A histidine is the signature residue of this target, SixA from Nitrospirota, a phosphohistidine phosphatase whose family uses that side chain to remove phosphate from other proteins. The binder is a 94-residue miniprotein. All structures and binding effects here are computed, not measured in a laboratory.

The target sequence is: MNLYLMRHADACNDAGNPLSPQGRQDAEKIGLFFASRKIVLDTICHSTKLRAKETAEIIAPHAGCENAVVETEGIGPLDDAVRWAERLQSIERDMMFVSHMPFLPKLFSALVCGYADENSVQFPTAAVVCIRRLSVGVWVLQWMVTPALLGEKGFDP

The starting binder is: MSFYANLSEADFRNLLGDLAEDFNKELEALLKAKGLKKGPSTKKIQKKLFKAFVKRERAKALARIKGLGGKARKRAKKNIKRLFKALKKWFKSQ

The starting binder has no reliably predicted position on the target. Each mutant is made from the running best and compared with it. Substitutions always refer to the binder.

F3L, in the binder's N-terminal loop, is expected to reduce affinity. Leucine keeps the position hydrophobic but gives up the aromatic ring. Neither version docks convincingly, so no contact can be blamed.

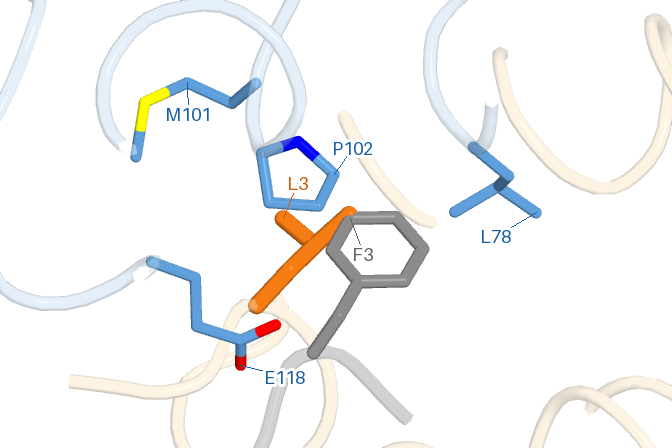
F3L near target L78, M101, P102 and E118, with the old side chain gray, the new one orange and target residues blue. The close-ups each come from a single predicted structure, whose polar contacts are dashed; the description keeps to bonds found in a majority of the models.

Combining M1R in that loop with D11E, D18E and D22N in helix 1 is expected to hurt. The mutant adds a positive charge, lengthens two acids and neutralizes a third. Its placement remains uncertain, and the effects cannot be separated.

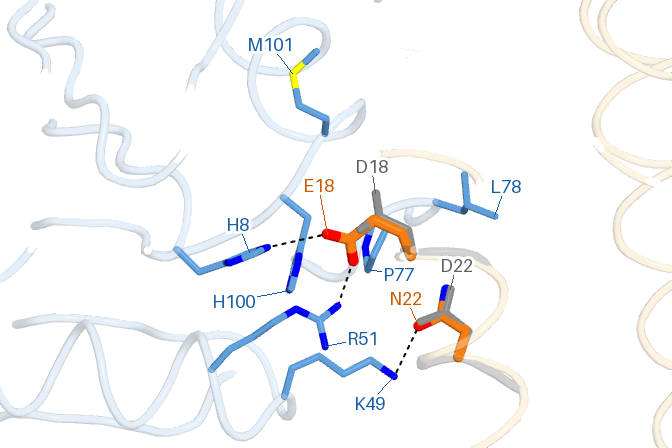
D18E and D22N near target H8, K49 and R51, with the old binder laid onto the new pose.

The set F3L, Y4F, N14Q and R64K is expected to reduce affinity. These are conservative substitutions across the N-terminal loop and helices 1 and 2, and there is still no dependable interface to interpret.

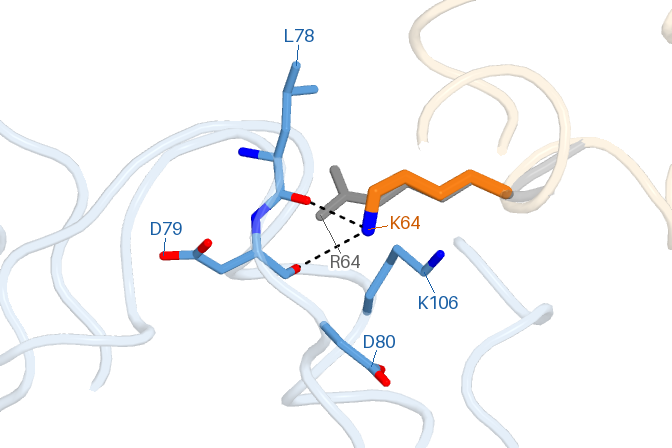
R64K near target L78, D79, D80 and K106, with the old binder laid onto the new pose.

F3L with R13E, D18E and E21G is expected to hurt. Helix 1 takes a charge reversal and a glycine, which tends to loosen helices, but without a settled pose the cause is unknown.

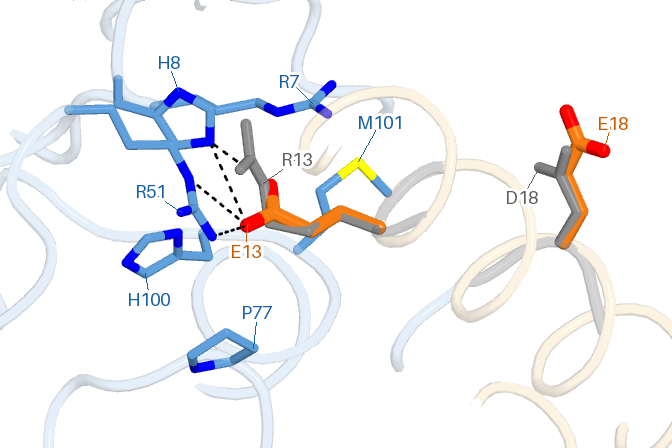
R13E and D18E near target R7, H8 and R51, with the old binder laid onto the new pose.

Together, S2M, F3M, D11N and D18E are expected to reduce affinity. The loop acquires flexible, hydrophobic methionines and helix 1 loses a negative charge. Docking again stays unresolved.

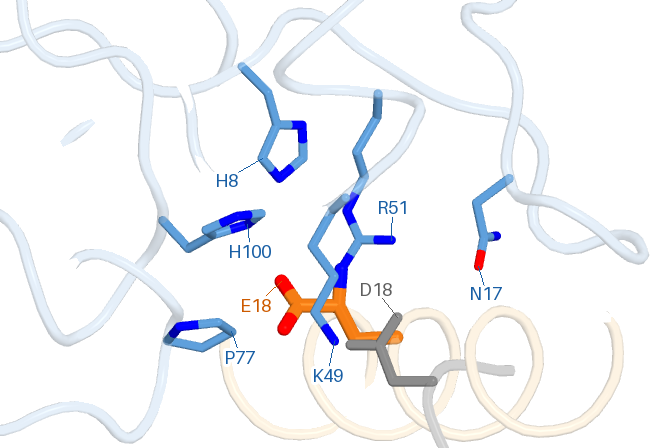
D18E near target H8, N17, K49 and R51.

F3A alone is expected to hurt. Both alanine and leucine fare worse than phenylalanine, which suggests that a large ring is useful here, though no trustworthy structure shows how. The starting binder remains the running best.

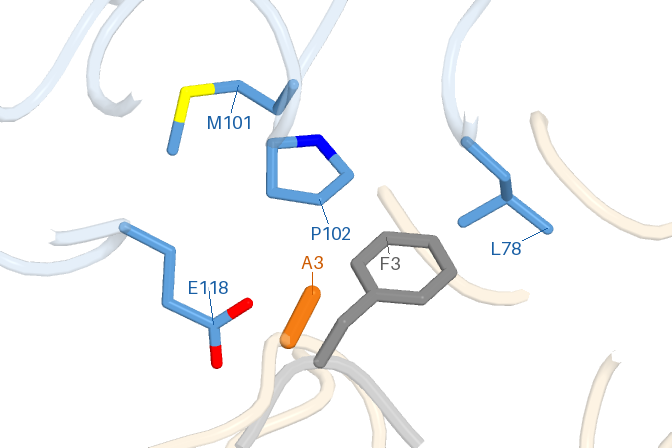
F3A near target L78, M101, P102 and E118.

M1G is expected to enhance affinity and becomes the running best. The binder now has a credible pose, in which the backbone of G1 hydrogen-bonds to target E118. Nearby, binder F3 rests against target M101 and P102 and makes its own backbone hydrogen bond to E118. Removing the methionine side chain may let the tip of the chain approach this loop of the target.

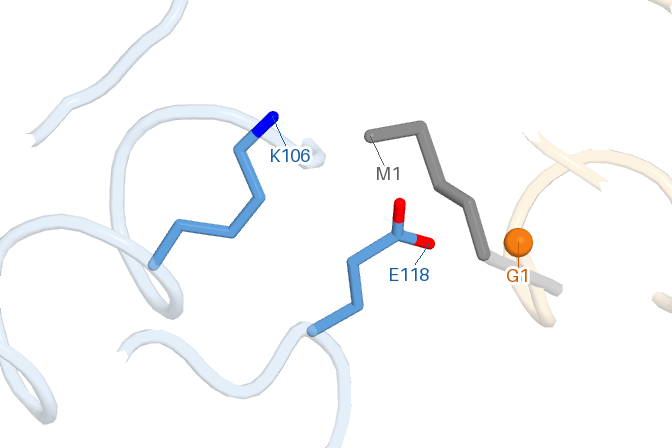
M1G near target K106 and E118.

A mutant with F3Y, L15Y, G17Q and R64M is expected to reduce affinity sharply. The pose becomes uncertain again. Beforehand, binder F3 lay on the hydrophobic M101 and P102, binder L15 and G17 grazed target L78 and N17 respectively, and binder R64 leaned on L78 and hydrogen-bonded to its backbone. Added bulk or the loss of the arginine could be responsible, but no substitution is isolated.

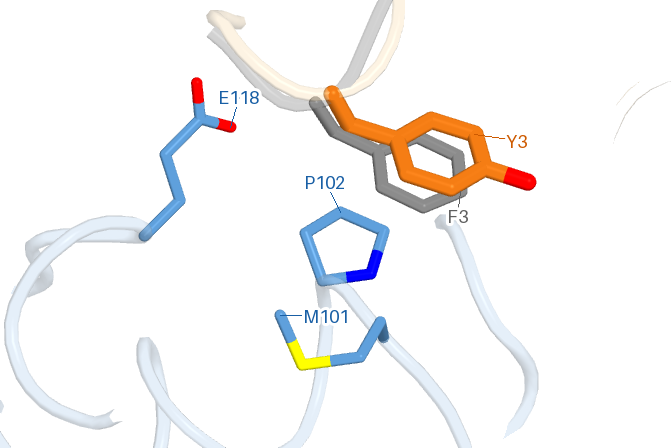
F3Y near target M101, P102 and E118.

G1H is expected to hurt. The backbone hydrogen bond to target E118 disappears, and the histidine only brushes target N119. With methionine and histidine both behind glycine, the terminus seems to prefer having no bulky side chain.

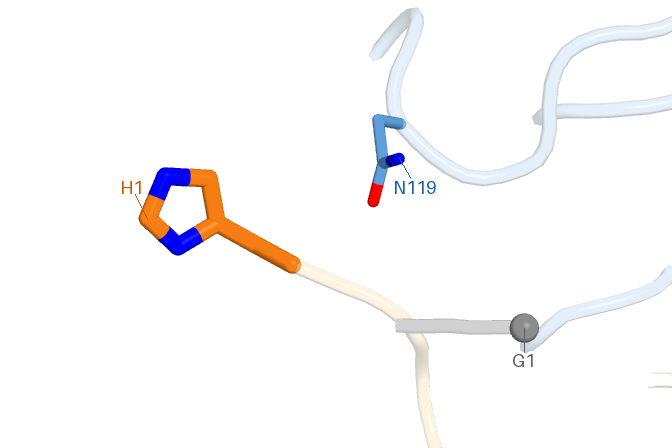
G1H near target N119, with the old binder laid onto the new pose.

The combination R13K, N14D, L15M and G69K is expected to enhance affinity greatly, and all four enter the running best. Binder R13 used to lie against target N13, whereas K13 forms a salt bridge with target D10 and hydrogen-bonds to the backbone of target A11. Binder N14 merely rested on target R51, whereas D14 forms salt bridges with target R7 and R51 and a hydrogen bond to H8, the signature histidine. A carboxylate suits such a cluster, plausibly much as a phosphate would.

Binder M15 and the loop residue K69 make no lasting target contact. Elsewhere, binder F3 gains packing against target E118 and the G17 backbone bonds to target N17, while binder R64 loses its hydrogen bond to target L78. This mutant alone cannot apportion the credit.

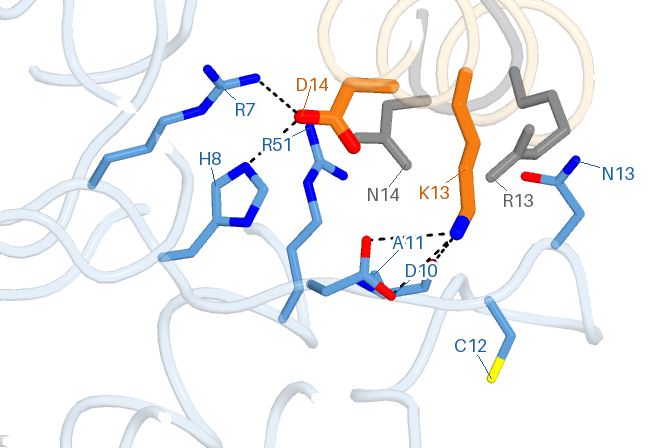
N14D and R13K near target R7, H8, D10, A11, N13 and R51.

Reversing just one of those substitutions, with D14N, is expected to hurt badly. Asparagine has nearly the shape of aspartate but no charge, and it trades the bonds to target R7, H8 and R51 for simple packing on R51. Binder K13 also loses its bonds to target D10 and A11, and binder F3 its packing on E118. The charge at position 14 therefore appears to anchor the surrounding interface as well.

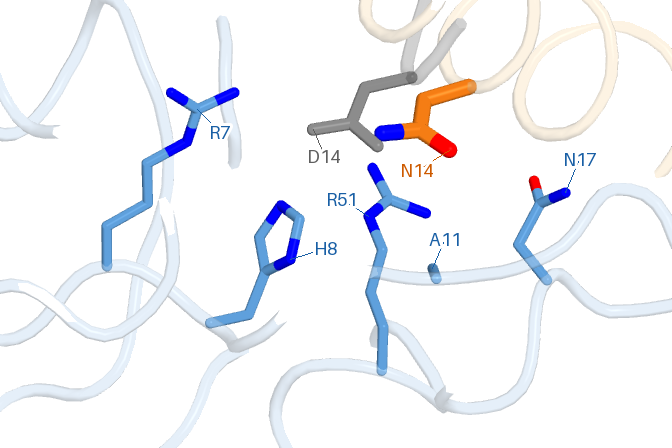
D14N near target R7, H8 and R51.

A20M, in helix 1, is expected to help and is carried forward. The alanine had no consistent contact, and the longer methionine just reaches target N13. So light a touch does not clearly explain the gain.

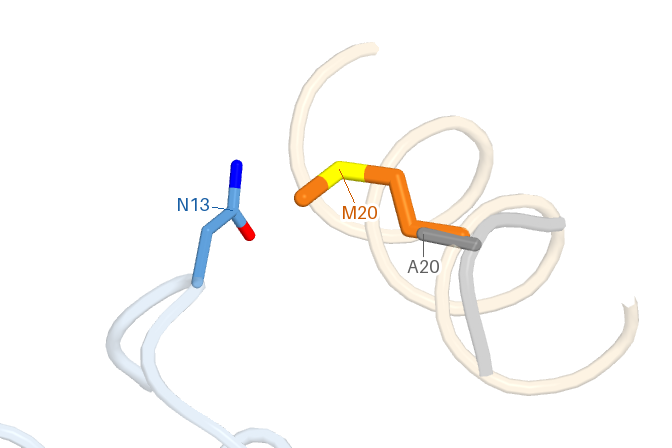
A20M beside target N13.

D11Y is expected to cause a large drop in affinity. Binder D11, one helical turn from D14, formed a salt bridge with target R7 and sat against M101. With tyrosine, the binder no longer docks reliably. Lost charge and added bulk are both plausible causes.

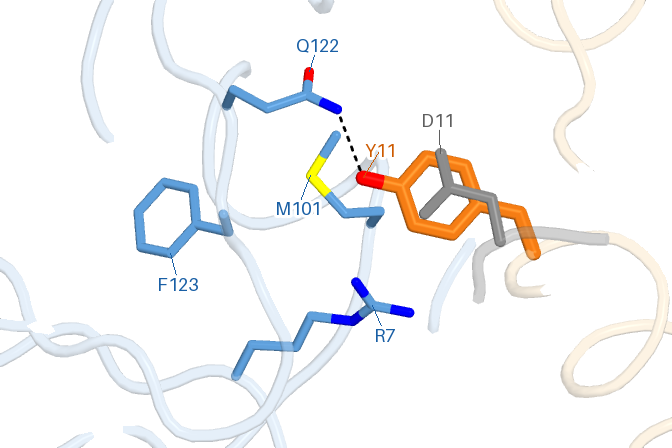
D11Y near target R7, M101, Q122 and F123.

G17N is expected to hurt a great deal. The glycine met target N17 through its backbone, while the asparagine packs against that residue and hydrogen-bonds to both it and target N13. Binder E21 and D22 gain salt bridges to target K49, and binder N6 loses its hydrogen bond to target N119. These contacts do not account for the result. Perhaps a side chain here disturbs the seating of helix 1, but either way, a richer set of contacts need not mean a better design.

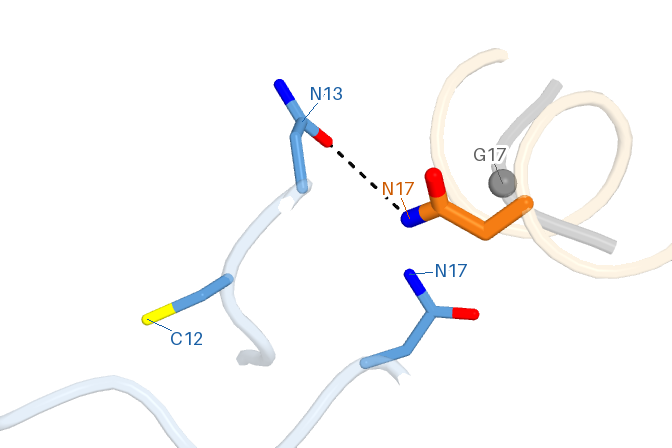
G17N near target C12, N13 and N17.

With D11Q, affinity is expected to fall steeply. Glutamine is polar and slimmer than tyrosine, yet it too leaves the pose undefined. Neither can replace the salt bridge to target R7, which points to the aspartate's charge, possibly along with its short reach.

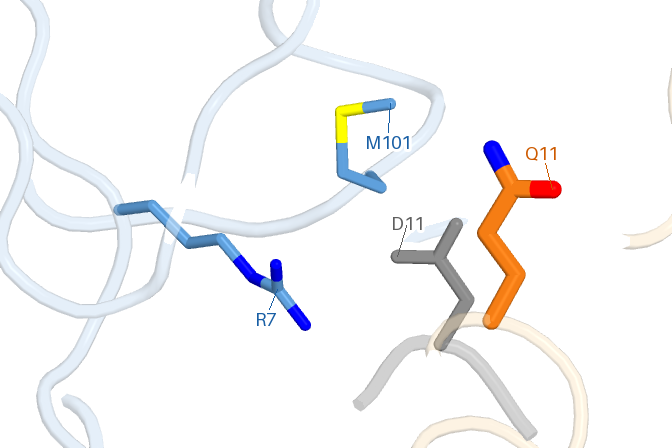
D11Q near target R7 and M101.

D14Q is expected to reduce affinity severely. Like asparagine, glutamine only rests on target R51, giving up the salt bridges and the bond to H8. Binder D11 also parts from target R7, F3 from M101, and N6 from N119. New links from binder S2 to target E118 and from binder D22 to target K49 do not compensate. Neutral amides of either length seem unable to stand in for the acid.

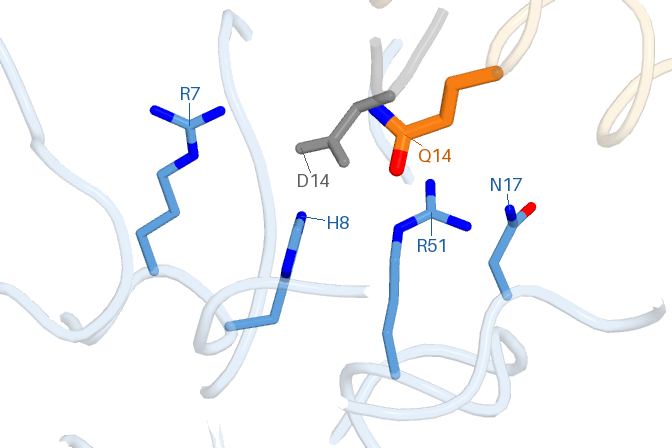
D14Q near target R7, H8, N17 and R51.

N6A, in the N-terminal loop, is expected to leave affinity about the same, and the running best keeps N6. The hydrogen bond to target N119 is lost and alanine supplies nothing in its place. That bond is probably worth little, as is common when water can satisfy the same groups.

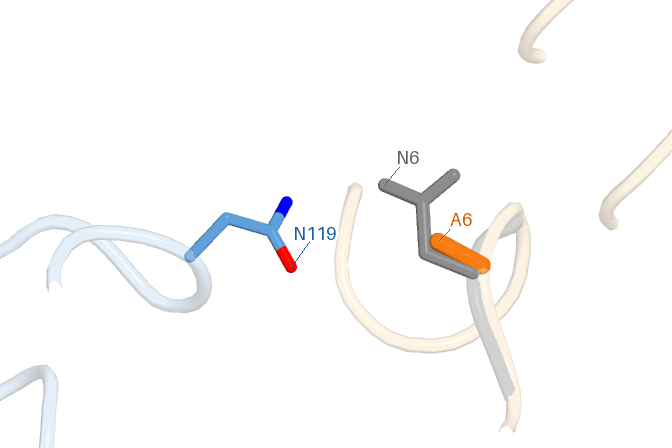
N6A beside target N119.

Making S2N, A10Y, K13Y and D14Q together is expected to hurt. The pose shifts. Binder Y10 lies against target H8 and T125 and bonds to the A11 backbone, where alanine only skimmed R7 and T125. Binder Q14 packs on and hydrogen-bonds to target N17 and R51, but the salt bridges of D14 are gone. So is that of K13, whose replacement rests on target N13.

In the loop, binder N2 gives up the serine's bonds to target E118 and N119, and the G1 backbone moves from E118 to N119. The penalty is milder than for D14Q alone, so the other substitutions may collectively offset part of it.

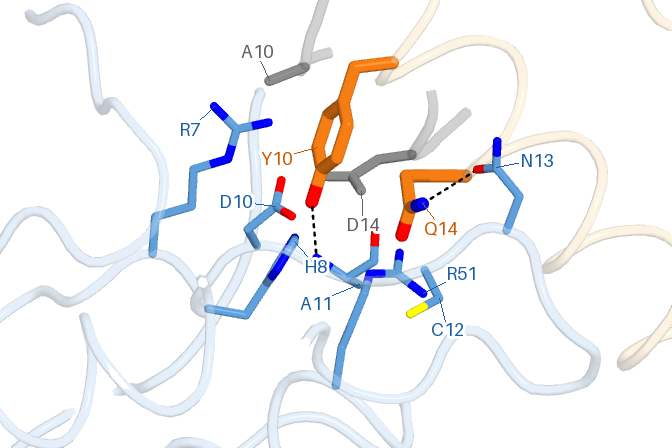
D14Q and A10Y near target R7, H8, A11 and R51.

The best design overall carries M1G, R13K, N14D, L15M, A20M and G69K. It has a well-defined modelled interface and is predicted to bind far better than the start.

Its sequence is: GSFYANLSEADFKDMLGDLMEDFNKELEALLKAKGLKKGPSTKKIQKKLFKAFVKRERAKALARIKGLKGKARKRAKKNIKRLFKALKKWFKSQ

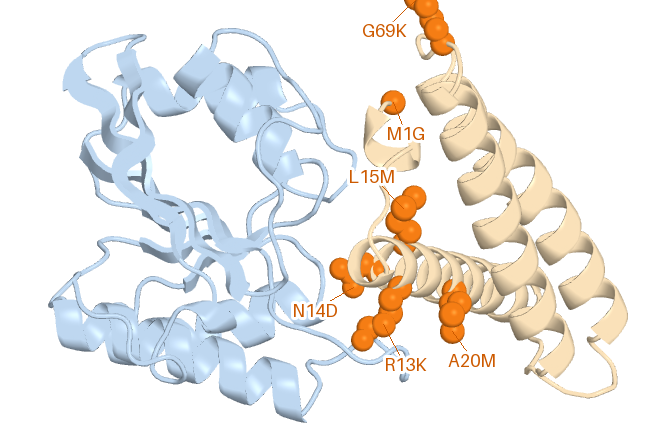
The final complex, with the target pale blue, the binder pale orange and side chains that differ from the start shown as orange spheres.

The predictions favor a helix that presents acids to the target's basic cluster. Binder D14 engages target R7, H8 and R51, and binder D11 engages R7 while resting on M101. Both have strong support from single substitutions. Binder D18 pairs with target K49 and R51, K13 with target D10, and E21 hydrogen-bonds to target N17, although none of these positions is tested alone.

Around that core, the models favor glycine at binder position 1 for a backbone bond to target E118, and phenylalanine at 3 against target M101 and P102. They also prefer glycine at 17, close to target N17, and methionine over alanine at 20. Position 6 tolerates alanine. They argue against neutral residues at 11 or 14, bulk at 1, smaller side chains at 3, and asparagine at 17, even though it adds contacts.